Designing a minibinder against EcfA 1

The target is energy-coupling factor transporter ATP-binding protein EcfA 1, from Actinomycetes.

Target sequence: MAVEPAAQSTLAARGVCVGYEDGQVLNGVDLEVTSGQPPIGLIGPSGVGKTTLIDVLHGLLRPSAGTAIFNGQQVAKLRFSEAKVFTAGARFMSQDSMTILDPRETVHDRLKAAAKEARKGGRPHTIDPETMLAGVGLAGGCLARTMRTLSGGEQQRVALATALATRPAVLVLDEPLSAVDPAGREAIAGTLRQMIDDLGIGTLIASQDLALIGALCPDVAFMAEGRIVARGSLTEVLAADHPDIRDMADNARAATEFRL

Starting binder: MKYRFYGLDGREIRELLKALRKQLGISEFDATRLARIILHNDVSIDEVIEAYRIRRERRRRGGDDDDILDDEDDFLAFIRRRRR

The two are predicted to dock like this:
Amino acid sequence: MAVEPAAQSTLAARGVCVGYEDGQVLNGVDLEVTSGQPPIGLIGPSGVGKTTLIDVLHGLLRPSAGTAIFNGQQVAKLRFSEAKVFTAGARFMSQDSMTILDPRETVHDRLKAAAKEARKGGRPHTIDPETMLAGVGLAGGCLARTMRTLSGGEQQRVALATALATRPAVLVLDEPLSAVDPAGREAIAGTLRQMIDDLGIGTLIASQDLALIGALCPDVAFMAEGRIVARGSLTEVLAADHPDIRDMADNARAATEFRL
Amino acid sequence: MKYRFYGLDGREIRELLKALRKQLGISEFDATRLARIILHNDVSIDEVIEAYRIRRERRRRGGDDDDILDDEDDFLAFIRRRRR
């Protein structure tokens, strides 16, 4: 039975190459994040180029070949009004997202600022602050706290809440929840996945935490040598015949056995 | 020399964003918008910072909370006129 589809948003890397003085970092990367589709996990060795790919998708790094595209438009060539729509429609979270410049800034202030920014970019329907904090495992009483009083893990949860509350079409997360302990990550992974699914947010998650990726991402891309060398479920990817994949799979098994 | 998109690597772009956020006390969202202006136009970071500060001060005195960057062409024209 066919239902008239809702408008979809797509953020994609098409044939992306990036080279620096020290050599090639990305060597023809194709990756597409689409609203309404399940989250995609991006894994691979530390320093392989995951953050570089994210910077290209963000329009902050111009590739030497290929392009990043948001809804059919080249991200690097967006005019200012189009960039405002892009910046509101595709939200990016990194370690820099927790920066605190005003020591008196409350959690509520940060959420209100994000809502104002989203409205300016044509996204006026934000989720109420208490609902968003609950979605990332924080009590509503945290709204009145200043950002400086939060732990690193709490600050990361607020950064996630800030990005999600604006109901972006696409969400790109670079090492989310890295300051949250493994039990805490596990506790919120299910609710986070449900929110992403319910809101129809196309999501890309770059992480070294394979347990988190397994919990959140039914679709996984493994990056090695600046390329995506395996794609599929986490189980399928970790079984692929590649030295870097074997190294990661071996390290994951060793870490799991140690905990047991 | 003016910033060029090919002239910045990922670390330089993060430093640009960090500098904009720190010097202007603005959100990551607004810093990203300003960084795009610098990366796509022949304007310097110092020109952009100064122009933003002047326009923000004028709006504060007028009681106007409107987005300083709503009109990119006007913002760029303002920067370019100040180049003497």
């Amino acid at each position: 039975m066919a239902v008239e589809p809702a408008a979809q948003s797509t953020l994609a890397a098409r044939g992306v190459c990036v080279g620096y003085e020290d050599g090639q970092v990305l060597n023809g990367v194709d990756l597409e994040v689409t609203s309404g589709q399940p989250p995609i996990g991006l894994i691979g060795p530390s320093g392989v180029g995951k953050t570089t790919l994210i910077d290209v998708l963000h329009g902050l790094l111009r590739p030497s070949a290929g392009t990043a595209i948001f809804n059919g438009q080249q991200v690097a060539k967006l005019r200012f009004s189009e960039a405002k729509v892009f910046t509101a429609g595709a939200r990016f979270m990194s370690q820099d997202s927790m920066t605190i410049l005003d020591p008196r800034e409350t959690v509520h202030d940060r959420l209100k600022a994000a809502a104002k920014e989203a409205r300016k970019g044509g996204r006026p329907h934000t989720i109420d602050p208490e609902t968003m904090l609950a979605g990332v495992g924080l009590a509503g009483g945290c709204l009145a706290r200043t950002m400086r009083t939060l732990s690193g893990g709490e600050q990361q949860r607020v950064a996630l809440a800030t990005a999600l509350a604006t109901r972006p079409a696409v969400l790109v997360l670079d090492e989310p929840l890295s300051a949250v302990d493994p039990a805490g990550r596990e506790a919120i992974a299910g609710t986070l996945r449900q929110m992403i699914d319910d809101l129809g947010i196309g999501t890309l998650i770059a992480s070294q935490d394979l347990a988190l990726i397994g919990a959140l991402c039914p679709d996984v891309a493994f990056m090695a040598e600046g390329r995506i060398v395996a794609r599929g479920s986490l189980t399928e990817v970790l079984a692929a015949d590649h030295p870097d994949i074997r190294d990661m799979a071996d390290n994951a098994r060793a870490a799991t056995e140690f905990r047991l | 020399m003016k910033y060029r998109f090919y002239g910045l690597d990922g670390r330089e772009i993060r430093e640009l964003l960090k500098a904009l956020r720190k010097q202007l006390g603005i959100s990551e969202f607004d810093a990203t918008r300003l960084a795009r202006i610098i990366l796509h136009n022949d304007v310097s970071i110092d020109e952009v910072i100064e122009a933003y500060r002047i326009r923000r001060e004028r709006r504060r005195r007028g009681g106007d909370d409107d987005d300083i960057l709503d009109d990119e062409d006007d913002f760029l024209a303002f920067i370019r006129r100040r180049r003497r």

Every structure and binding outcome here comes from computed predictions, not from measurement.

Step 1. We begin with the binder's Tyr6 to Phe and Glu72 to Ser, and the predicted outcome, compared with the starting design, is a wash. Position 6, in a loop, gives up its contact with the target's Arg62. In helix 4, Ser72 still touches the target's Phe80 but loses glutamate's hydrogen bond to that residue's backbone. Neither lost contact seems essential, and we keep the starting design.

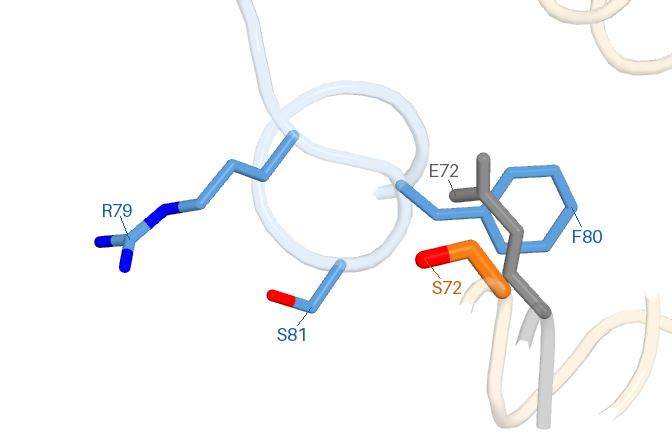
Glu72 to Ser near the target's Arg79, Phe80 and Ser81, with the old side chain gray, the new one orange and target residues blue. The close-ups each come from a single predicted structure, whose polar contacts are dashed; the description keeps to bonds found in a majority of the models.

Step 2. Asp73 to Glu, in helix 4, likely makes the binder neither tighter nor looser than the best design so far. Both acids form a salt bridge with the target's Arg79, so the extra length appears to add little. Aspartate stays.

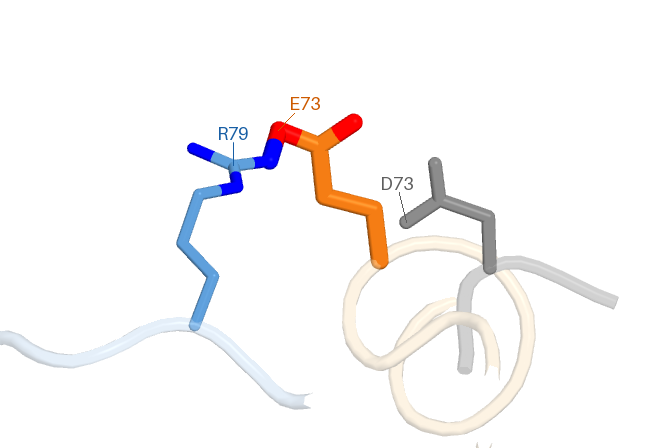
Asp73 to Glu beside the target's Arg79.

Step 3. For Gly10 to Ser, in helix 1, the model predicts improved binding. Glycine only grazes the target's Tyr20 and Asp55, whereas serine hydrogen-bonds to Asp55. A small hydroxyl is a natural partner for a carboxylate, and this bond plausibly explains the gain. Ser10 joins the best design so far.

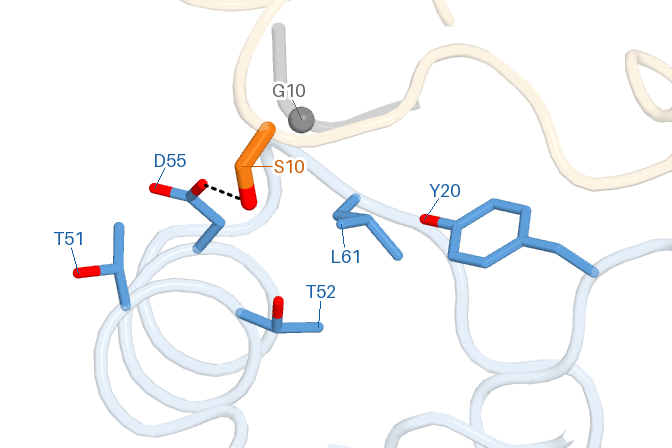
Gly10 to Ser among the target's Tyr20, Thr51, Thr52, Asp55 and Leu61.

Step 4. With Leu39 to Tyr and Asp71 to Ser, the binder likely ranks below the best design so far. In helix 2, Tyr39 keeps leucine's contact with the target's Leu60 and adds a hydrogen bond to its backbone. Loop position 71 only brushes the target's Phe80, before and after. These contacts don't explain the loss, and we keep neither substitution.

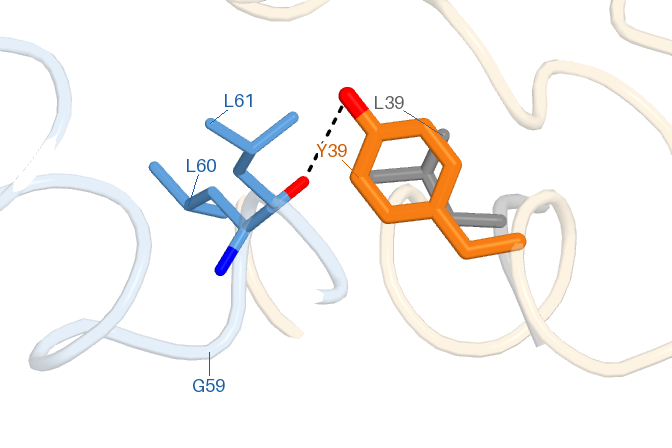
Leu39 to Tyr by the target's Gly59, Leu60 and Leu61.

Step 5. If I had to sum up the prediction for Arg33 to Leu and His40 to Phe, it would be: far better. Both sit in helix 2. Arg33 lies against the target's Lys84, positive beside positive, while leucine keeps that contact without the charge and also reaches the target's Ala83. Phe40 gives up histidine's hydrogen bonds to the target's Arg62 and Gly59 backbone, and rests against Arg62 and Ala76. Nearby, the binder's Asp30 gains a salt bridge to the target's Lys120. I infer that this surface favors nonpolar side chains, though we can't divide the credit. Both substitutions go forward.

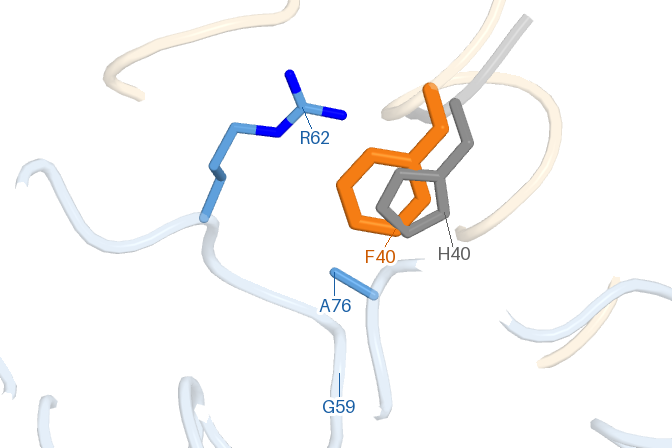
His40 to Phe beside the target's Gly59, Arg62 and Ala76.

Step 6. For Ser10 to Tyr, the predicted result against the best design so far is a loss. The ring leans on the target's Thr51, but the hydrogen bond to the target's Asp55 disappears, and new contacts elsewhere don't compensate. Glycine and tyrosine both lack that bond and both trail serine, which suggests that the hydroxyl's placement matters. Ser10 stays.

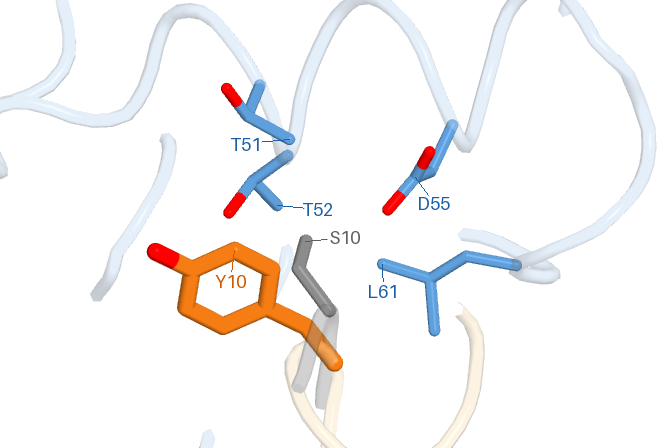
Ser10 to Tyr among the target's Thr51, Thr52, Asp55 and Leu61.

Step 7. Glu72 to Asp and Phe75 to Thr, both in helix 4, likely leave binding about as tight as in the best design so far. The shorter acid leaves the target's Arg79 and Phe80 and hydrogen-bonds to the Ser81 backbone instead. Thr75 loses only a glancing contact with the target's Phe80. This region seems able to rearrange at little cost, and we adopt neither change.

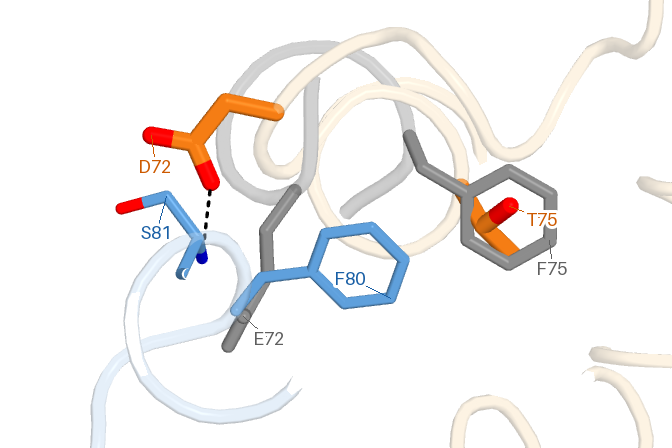
Glu72 to Asp and Phe75 to Thr near the target's Phe80 and Ser81, with the old binder overlaid on the new pose.

Step 8. For Asp71 to Ser and Glu72 to Lys, the model predicts essentially unaltered binding. Neither new residue holds a lasting contact with the target, and the binder's Asp73 loses its salt bridge to the target's Arg79. Since even a charge reversal is tolerated, Glu72 probably contributes little. Ser71 is tolerated too, which casts suspicion on Tyr39 in step 4. We keep neither substitution.

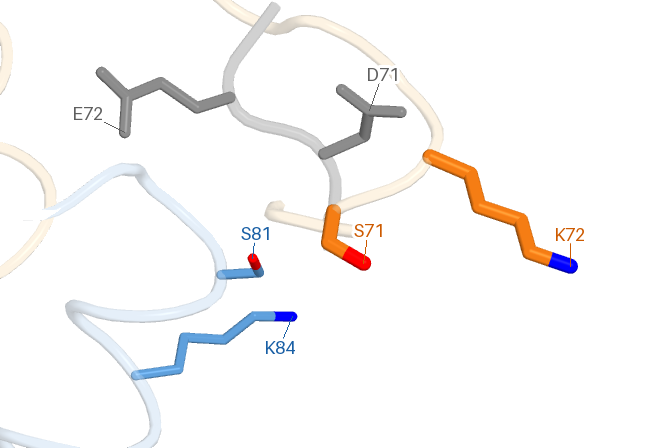
Glu72 to Lys and Asp71 to Ser near the target's Ser81 and Lys84, with the old binder overlaid on the new pose.

Step 9. With Arg14 to Phe and Leu33 to Val, the binder is expected to fall below the best design so far. In helix 1, Arg14 forms salt bridges with the target's Asp55 and Asp96, whereas phenylalanine merely lies against Asp96. The shorter Val33 touches the target's Phe80 in place of Ala83 and Lys84. Lost charge pairing, poorer reach or both could be responsible. Arg14 and Leu33 stay.

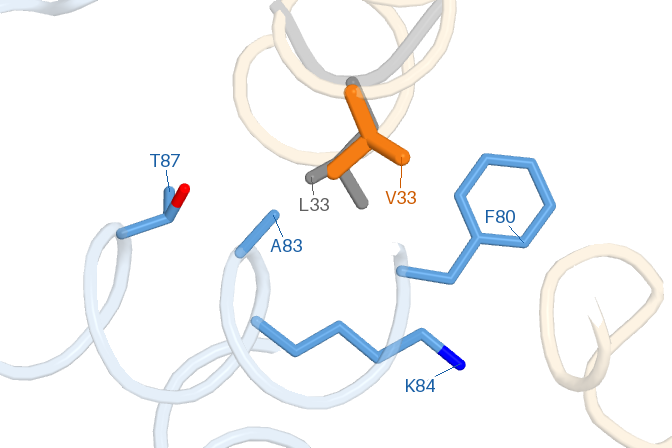
Leu33 to Val among the target's Phe80, Ala83, Lys84 and Thr87.

Step 10. My summary of the prediction for Phe29 to Leu and Arg36 to Pro, both in helix 2, is: far worse. Leu29 keeps the ring's contacts with the target's Thr87 and Glu117 but loses Lys84 and Ala88. Arg36 hydrogen-bonds to the target's backbone at Gly59, Val75 and Leu78, while Pro36 just rests on Leu60. Proline cannot donate those bonds and tends to disrupt helices, so it is my main suspect. We drop both.

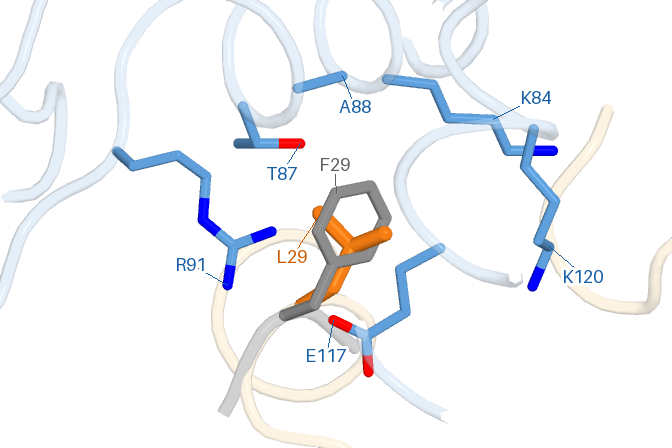
Phe29 to Leu among the target's Lys84, Thr87, Ala88, Arg91, Glu117 and Lys120.

Step 11. For Tyr6 to Asp and Phe29 to Asn, the computed outcome against the best design so far is a draw. Position 6 again lets go of the target's Arg62. Asn29 exchanges the ring's broad contact for a hydrogen bond and a close fit with the target's Glu117. An aromatic ring therefore seems optional here, which points further toward Pro36 in step 10. Neither change is kept.

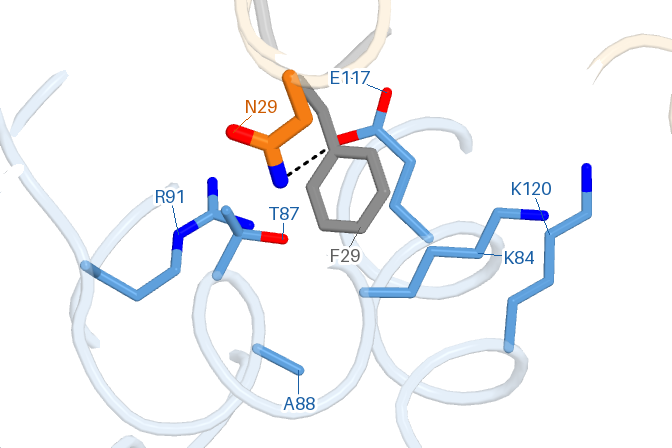
Phe29 to Asn among the target's Lys84, Thr87, Ala88, Arg91, Glu117 and Lys120.

Step 12. Gly25 to Ile and Arg36 to Ile likely make a far looser binder than the best design so far. Ile25, in a loop, makes fuller contact with the target's Leu101. Ile36 loses arginine's hydrogen bonds and only skims the target's Gly59, Leu60 and Ala83. Replacing a flexible loop glycine may carry its own cost, but both large losses so far remove Arg36, suggesting that its bonds anchor the binder. We discard the pair.

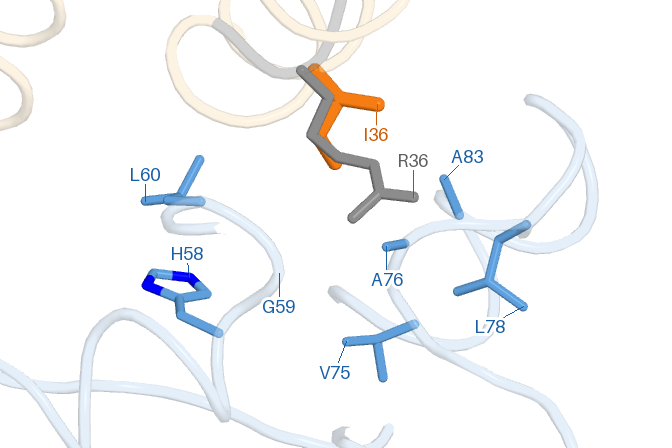
Arg36 to Ile among the target's His58, Gly59, Leu60, Val75, Ala76, Leu78 and Ala83.

Step 13. For Tyr6 to Gln and Asp70 to Tyr, both in loops, the model shows no real change in binding. Gln6 loses touch with the target's Arg62, and position 70 stays at the fringe of the target's Phe80 and Lys84. Both positions look peripheral, and the best design so far stands.

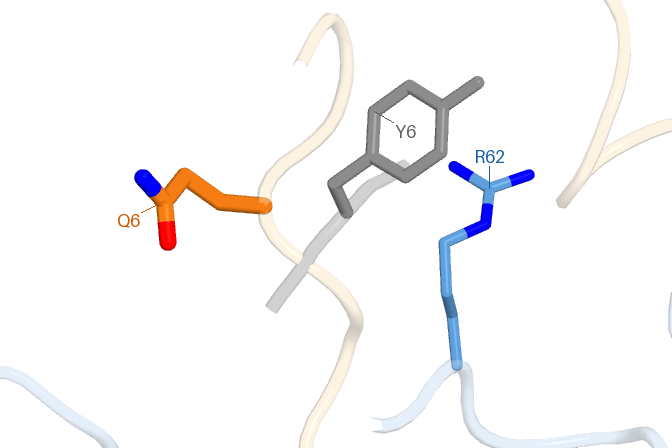
Tyr6 to Gln near the target's Arg62.

Step 14. With Lys18 to Arg and Glu72 to Leu, the binder likely ranks above the best design so far. In helix 1, Lys18 has no stable partner, but the longer arginine lies against the target's Asp96 and forms a salt bridge with it. Leu72 gives up a backbone hydrogen bond and settles against the target's Phe80 and Lys84. Leucine suits an aromatic ring and the hydrocarbon stem of a lysine, and may offer packing that serine, aspartate and lysine did not. Either substitution could supply the gain, and both go forward.

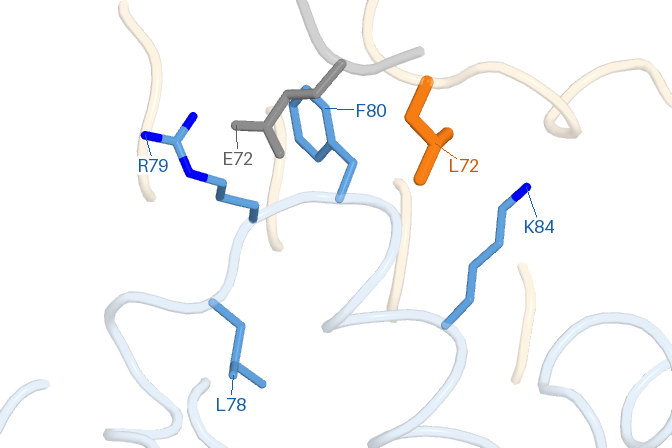
Glu72 to Leu beside the target's Leu78, Arg79, Phe80 and Lys84.

Step 15. In a word, the prediction for Lys22 to Glu is neutral. Either way, this helix 1 position makes only faint contact with the target's Leu101. The binder's Arg18 loses its salt bridge to the target's Asp96 at no evident cost, so we should be wary of crediting that bridge alone for step 14. Lys22 stays.

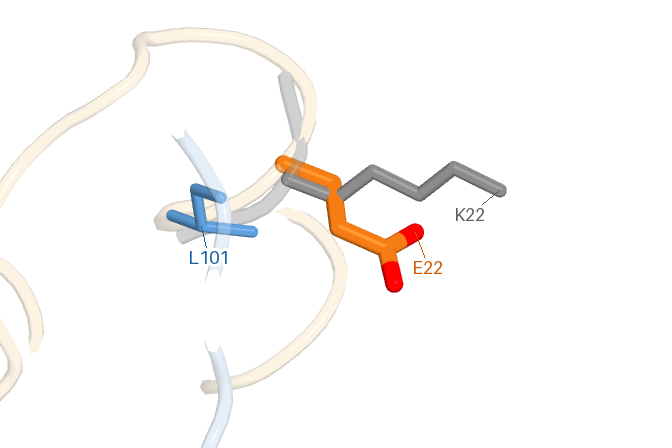
Lys22 to Glu near the target's Leu101.

Step 16. For Glu28 to Val and Leu39 to Phe, both in helix 2, the predicted result against the best design so far is a large loss. Glu28 hydrogen-bonds to the target's Ser97, whereas valine cannot and only grazes Asp96. Phe39 touches the target's Leu60, just as leucine does. The missing bond may be the cause, but an aromatic residue at 39 also accompanied the loss in step 4. We keep neither.

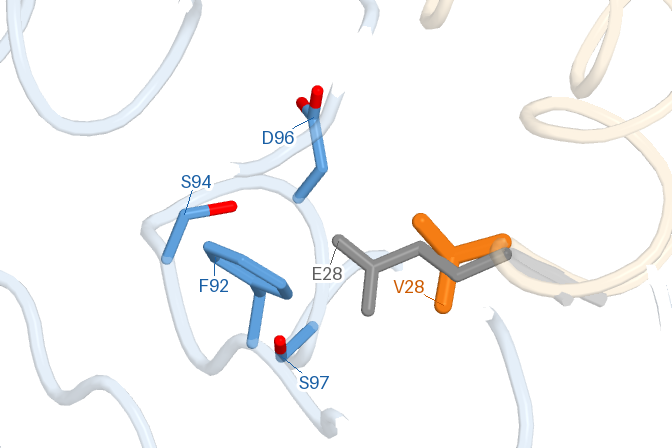
Glu28 to Val by the target's Phe92, Ser94, Asp96 and Ser97.

The best design overall comes from step 14 and carries Gly10 to Ser, Lys18 to Arg, Arg33 to Leu, His40 to Phe and Glu72 to Leu. It is predicted to bind far better than the starting design, with a confidently modelled interface.

Final binder: MKYRFYGLDSREIRELLRALRKQLGISEFDATLLARIILFNDVSIDEVIEAYRIRRERRRRGGDDDDILDDLDDFLAFIRRRRR

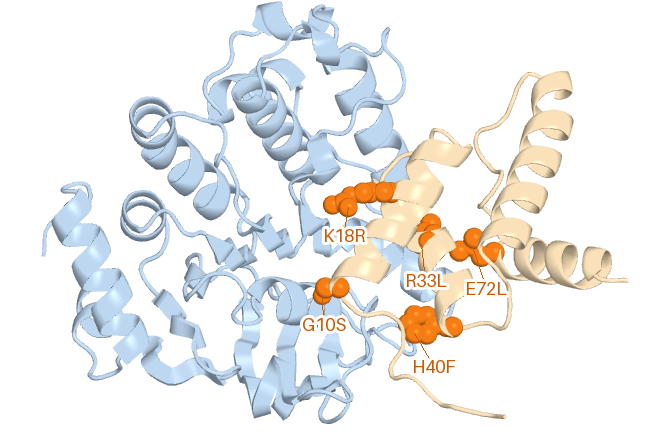
The final complex, with the target pale blue, the binder pale orange and the side chains that differ from the start as orange spheres.

So what does this target want? The predictions favor a binder whose helix 1 meets the target's acidic side chains with polar ones: a small hydroxyl at position 10 and arginine at 14 for Asp55, and perhaps arginine at 18 for Asp96. On helix 2, they favor Arg36 bonding to the target's backbone at Gly59 and Val75, and Glu28 bonding to the target's Ser97. They also favor nonpolar side chains: leucine at 33 for the target's Ala83 and Lys84, at 39 for Leu60 and at 72 for Phe80, with phenylalanine at 40 for Arg62 and Ala76. Apart from position 10, these preferences rest on paired substitutions and remain inferences.

Binder positions 6, 22, 70, 71, 73 and 75 look tolerant, and 29 accepts asparagine. Above all, the predictions favor leaving Arg36 in place. They also argue against tyrosine at 10 and, less certainly, against a positive charge at 33 beside the target's Lys84, aromatic rings at 39, and nonpolar replacements for Arg14 or Glu28.